# Editing a minibinder against glycine cleavage system H protein

A lysine on a loop between two strands, known as the attachment point for the lipoyl cofactor, marked this site on glycine cleavage system H protein. The starting minibinder had 63 residues, forming an N-terminal loop and two helices. All structures and effects on binding described here came from computation, with no experiment behind them.

Target sequence: MKTVAGLLYSKDHEWVKVEGNEAYIGITDFAQHALGEIVFVELPEVDDEIAQGDAFSVVESVKAASDAYSPVSGKVLEVNEELDGAPELLNEDAFANWIIKVELTNPSELEGLLSDKEYAEFCEKEA

Starting binder sequence: PRIVPLTERSRRRTYNHVADNLVRQLRKVAARAGEYPSPEAARRREADITRRHGRALREIAAQ

Folding the sequences together gives this model.
Amino acid sequence: MKTVAGLLYSKDHEWVKVEGNEAYIGITDFAQHALGEIVFVELPEVDDEIAQGDAFSVVESVKAASDAYSPVSGKVLEVNEELDGAPELLNEDAFANWIIKVELTNPSELEGLLSDKEYAEFCEKEA
Amino acid sequence: PRIVPLTERSRRRTYNHVADNLVRQLRKVAARAGEYPSPEAARRREADITRRHGRALREIAAQ
């Protein structure tokens, strides 16, 4: 199971990369592995407002579907349109292929997220 | 995580999402045809989109 140092993680297997008042959000390597071959990603729209815990995307594979939940509140600045044409990029490298970029609306929420080490420990305990 | 196996109904939805997306992706190539280095490059992209989506549709249907 892969993690990336410097990212923040949720217990729902999403990651957050913070850059100033903005953040990129995606699913973890654990999540893409559990889904299998990803064939479709339902993207939100730019300017959508998302609350912490909201489903912001649906990721669909040949065998399963999963909501992606936002670890943080924010307003969508960008969506990764490459996932429209190549959803399998999430299988190839889930950490290189973010789903949305947001402007953070409640940065204090970052304090509740897991470090890479804490996330790895969380995953081990669930296994 | 809340990974939910496809049922007969949700398999149809996923199939339809992929089929609709195939049409959307082909329309994007046509709309941006002038951005390709040649007409052959655009046709190769169309063929690749069709091949990959076709494979995905077959895999979904085989579930």

That lysine was target K63. The binder's N-terminal loop ran alongside it, hydrogen-bonding through its backbone to target K63, A65 and S66. Helix 1 crossed target V39, F40 and E60 to reach D84, while helix 2 met target V62 and the acidic E37 and E88. Each mutant was made from, and compared with, the working design, meaning the best one up to that point.

## L6E/Q25K

Predicted affinity fell sharply with L6E/Q25K. Binder L6 had rested against target K63 and A64, and binder Q25 against target D84 and G85, but the mutant could not be placed reliably. Putting a charge into the leucine's packing site may have been costly, although neither edit was tested alone.

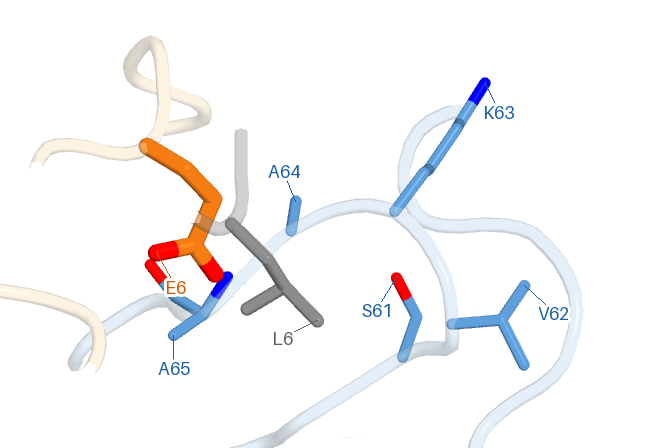
L6E near target S61 to A65, with the old side chain gray, the new one orange and target residues blue. In every panel, a dashed line is a polar contact in that particular model; the discussion ignores those that don't recur across predictions.

## Q63L

The Q63L mutant ranked lower. At the binder's C-terminus, glutamine had lain against target V62, whereas leucine leaned on target K63. A hydrophobic side chain may have been poorly suited to a chain end that was probably exposed to water.

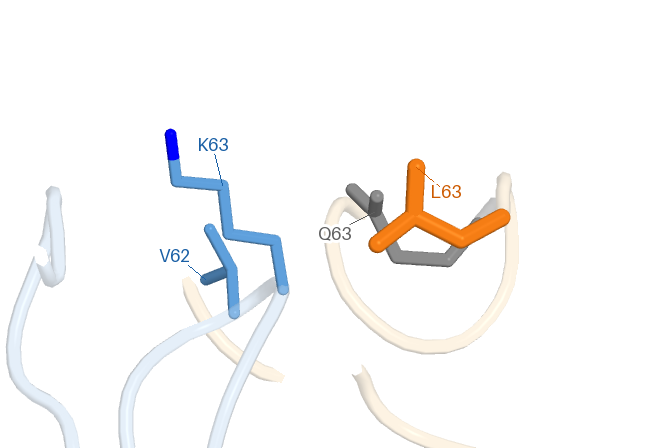
Binder Q63L beside target V62 and K63.

## T7N

T7N was expected to enhance affinity and entered the working design. Neither side chain at this loop position touched the target consistently, and binder R52 lost its hydrogen bond to the target G85 backbone. The contacts did not explain the gain.

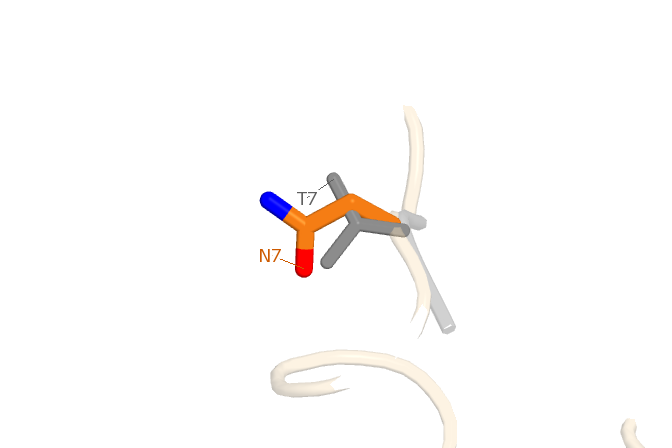
T7N, with no target residue near enough to draw.

## Q63K

Predicted affinity rose with Q63K, which was kept. The terminal glutamine had contacted target V62 and K63, while the lysine only grazed V62. Elsewhere, binder N21 gained a hydrogen bond to target D84. Taken with Q63L, this suggested that packing here mattered less than polarity, with positive charge perhaps complementing the acidic target.

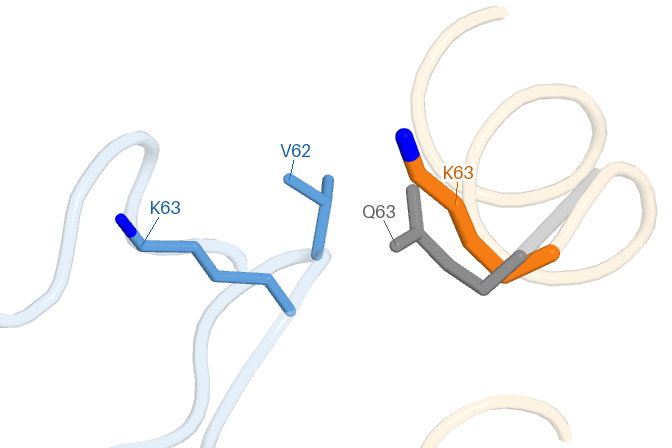
Binder Q63K alongside target V62 and K63.

## R45H

R45H left predicted affinity about the same and was not kept. On helix 2, R45 had only brushed target G85, and histidine made no lasting contact. Binder R52 regained its hydrogen bond to the G85 backbone, while binder N21 lost a hydrogen bond and R24 a salt bridge, both to target D84. These shifts may have offset one another.

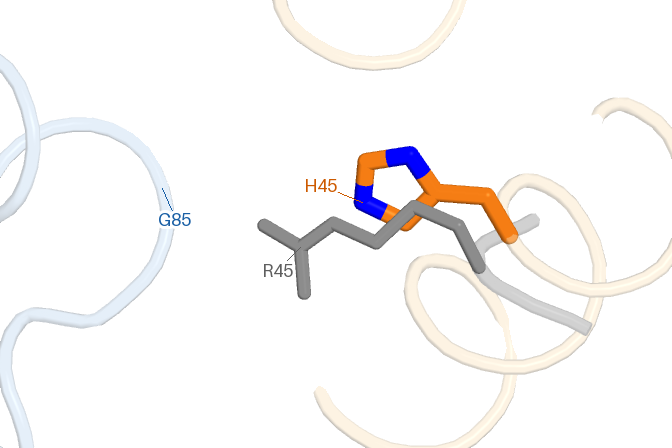
R45H near target G85.

## R2G/Q25N

R2G/Q25N ranked far lower. In the loop, glycine lost the backbone hydrogen bond that R2 had made to target S66 and merely skimmed target A65 to D67. On helix 1, N25 still bonded to the target D84 backbone, but lost glutamine's hold on the D84 side chain and G85. A more flexible loop and a shorter amide could both have contributed.

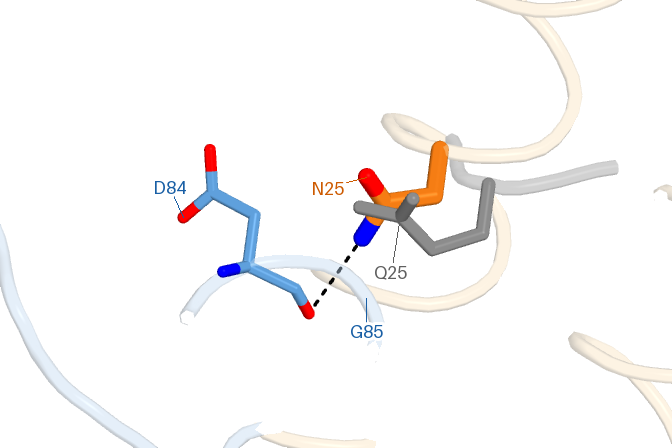
The Q25N edit of R2G/Q25N, with target D84 and G85.

## R24N

R24N was expected to reduce affinity. The helix 1 arginine had formed a salt bridge with target D84, which the short, neutral asparagine could not replace. Binder N21 and Q25 also lost hydrogen bonds to D84, suggesting that R24 helped organize a polar network around that aspartate.

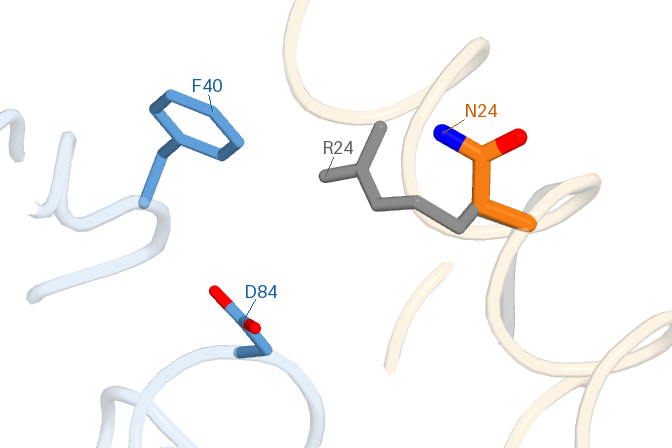
R24N with target F40 and D84.

## L6F

L6F ranked higher and was carried forward. Phenylalanine preserved leucine's backbone hydrogen bond to target K63 and its packing against K63 and A64, then extended onto V62. Binder V4 added a backbone hydrogen bond to target S66, and binder H17 reached target E42. The broad aromatic ring probably covered the target loop more fully.

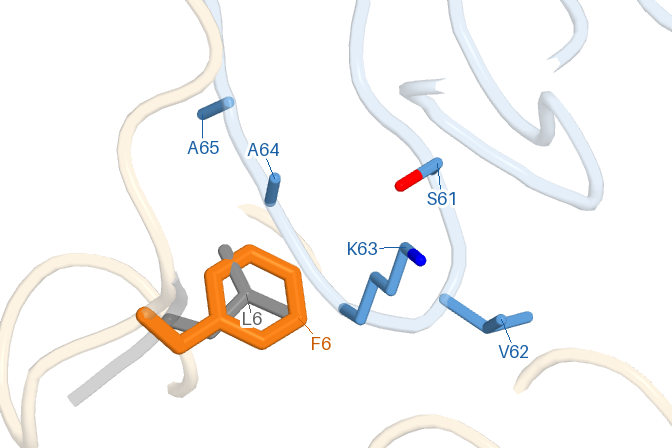
L6F beside target S61 to A65.

## P1K

With P1K, predicted affinity fell steeply. The N-terminal proline had nestled among target H13, I27, A31 and S66, whereas lysine found no stable partner. The hydrogen bond from binder V4 to target S66 also disappeared. A compact ring seemed to fit this partly nonpolar patch better than a long, charged side chain.

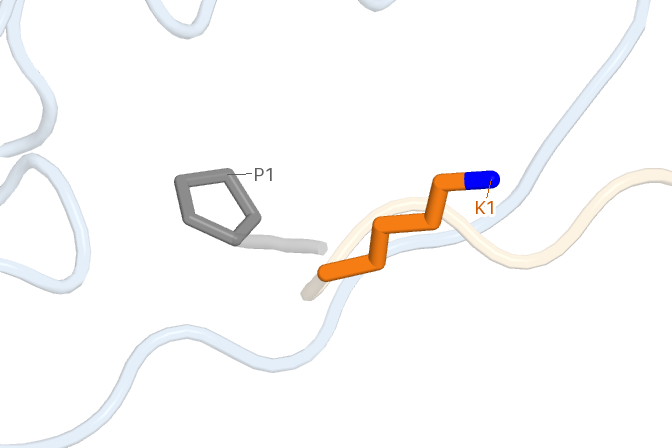
P1K, with the old binder laid onto the new pose and no target residue near enough to draw.

## Q25N

On its own, Q25N ranked lower. Asparagine still touched target G85 but lost glutamine's hydrogen bonds to target D84, and the salt bridges from binder R24 and K28 to D84 went too. Being one methylene shorter apparently left the amide badly placed to support this network.

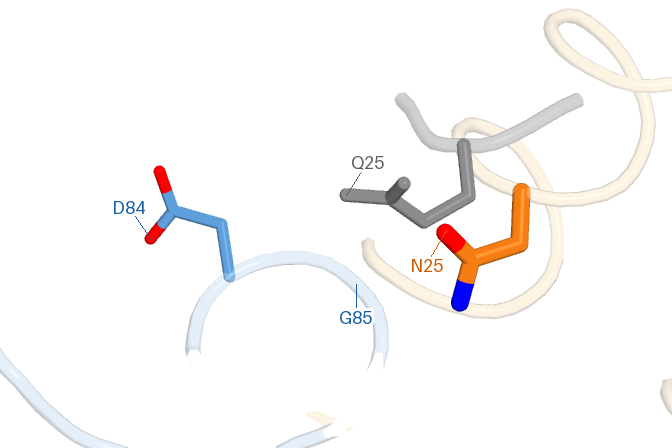
Q25N next to target D84 and G85.

## R52K/E59L

Predicted affinity rose with R52K/E59L, and both helix 2 edits joined the working design. K52 retained arginine's salt bridge to target E88, gave up packing against it, and hydrogen-bonded to the target G85 backbone. L59 lay against target V62, as glutamate had. Leucine was plausibly a better partner for valine, and it removed a negative charge facing an acidic target, but neither edit could be credited separately.

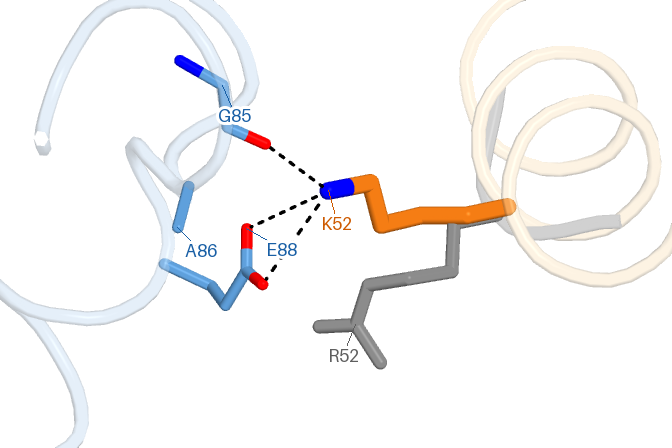
R52K with target G85, A86 and E88.

## R2E

R2E was expected to reduce affinity greatly. Its own backbone hydrogen bond to target S66 survived, but the one from binder V4 did not. Farther away, binder N21 lost a hydrogen bond and R24 its salt bridge to target D84. Charge reversal may have turned attraction to the acidic target into repulsion, and the earlier mutant containing R2G had also lacked this positive charge.

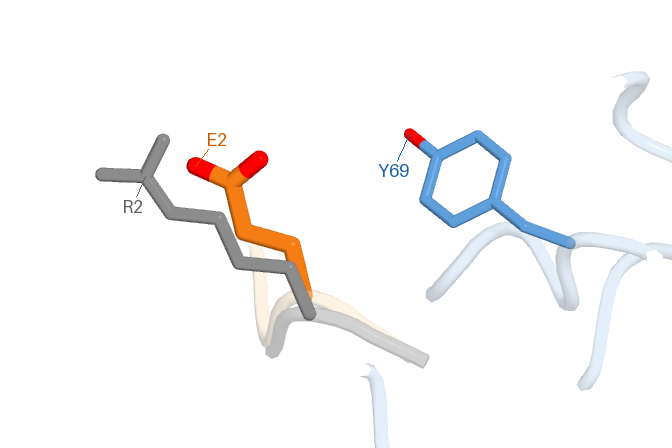
R2E near target Y69.

## P1E

The P1E mutant ranked far lower. Like lysine, glutamate abandoned proline's contacts with target H13, I27, A31 and S66. Binder R2 and V4 lost their backbone hydrogen bonds to S66, and R2 now rested on target Y69. Since opposite charges both fared badly, losing proline's fit was the likelier common cause.

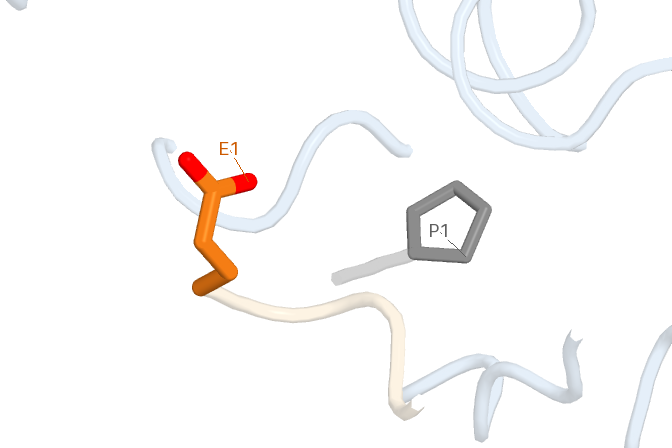
P1E, with the old binder superposed on the new pose and no target residue within drawing range.

## R13H/Q25N

Predicted affinity fell a long way with R13H/Q25N. On helix 1, histidine lost the salt bridge from R13 to target E42, while position 25 traded a hydrogen bond to the target D84 side chain for one to its backbone. Q25N alone had cost less, hinting that the salt bridge mattered, though that comparison involved an earlier working design.

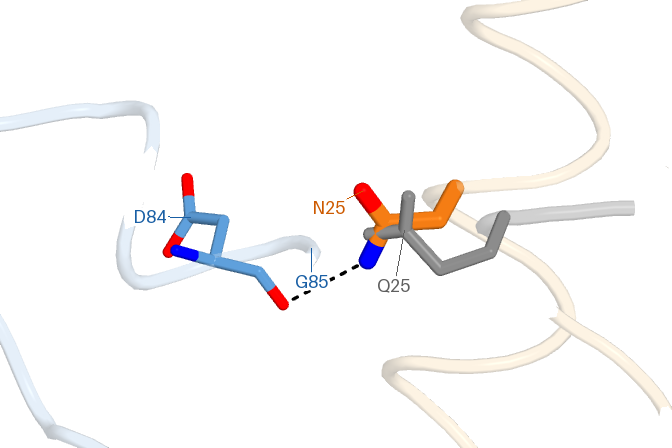
The Q25N edit of R13H/Q25N, with target D84 and G85.

## V18M

V18M ranked much lower. The helix 1 valine had sat against target V39, and methionine touched both V39 and F40, while binder R2 gained a salt bridge to target D12. These added contacts did not explain the decline. The longer, more flexible side chain may have fitted awkwardly in a space suited to valine.

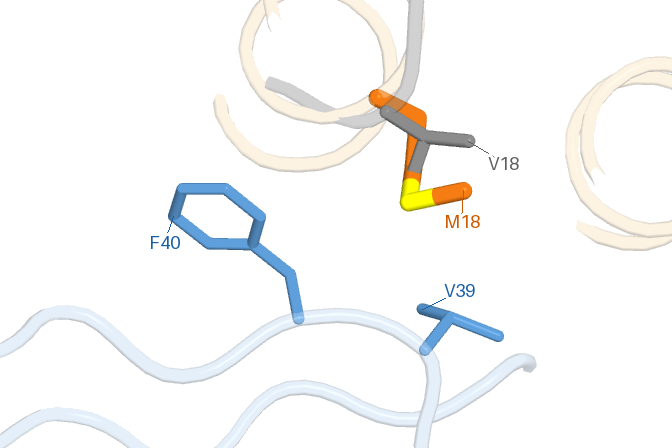
V18M against target V39 and F40.

## V4M/N21Y

V4M/N21Y was expected to reduce affinity severely. In the loop, V4 had hydrogen-bonded through its backbone to target A65 and S66. On helix 1, N21 had touched target F40 and bonded to D84. The mutant had no dependable modelled placement. Tyrosine may have crowded the D84 network, but its effect could not be separated from methionine's.

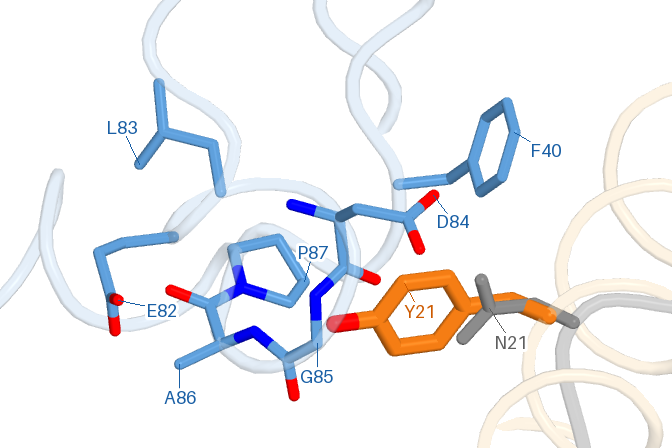
N21Y laid onto the earlier design's pose, with target F40 and E82 to P87.

## The final design

The best design carried L6F/T7N/R52K/E59L/Q63K. It ranked far higher than the start, and its interface was predicted with confidence.

Final binder sequence: PRIVPFNERSRRRTYNHVADNLVRQLRKVAARAGEYPSPEAARRREADITRKHGRALRLIAAK

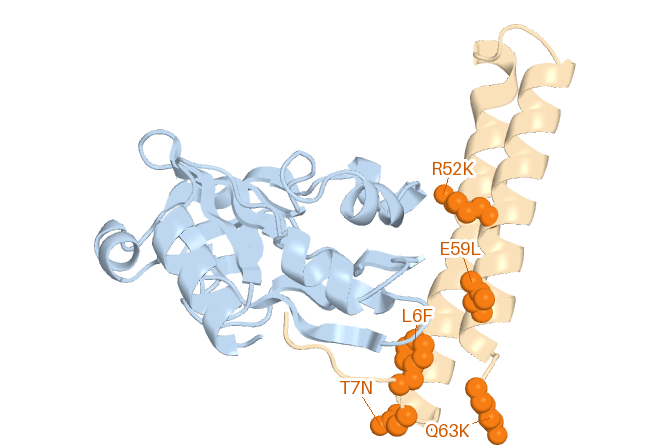
The final complex, with the target pale blue, the binder pale orange and side chains differing from the start as orange spheres.

## What the predictions favored

Along target K63 to S66, the predictions favored a binder loop held by backbone hydrogen bonds. They preferred proline at position 1 against target H13, I27 and A31, arginine at position 2, and phenylalanine over leucine at position 6, covering target V62 to A64.

On helix 1, they favored a compact valine at position 18 against target V39, and polar or basic side chains facing the target's acids. Binder N21, R24, Q25 and K28 surrounded target D84, with single edits supporting the long side chains at 24 and 25. Binder R13 paired with target E42, and binder T14 and H17, never edited, bonded to target E60.

On helix 2, lysine at 52 by target E88 and leucine at 59 on target V62 were favored as a pair. Binder N7 and K63 were also preferred despite little or no direct contact.

The edits to avoid, by these predictions, were those that put a charged side chain in place of binder P1, reversed the charge of R2, lengthened V18, shortened the partners of target D84, or ended the binder with leucine.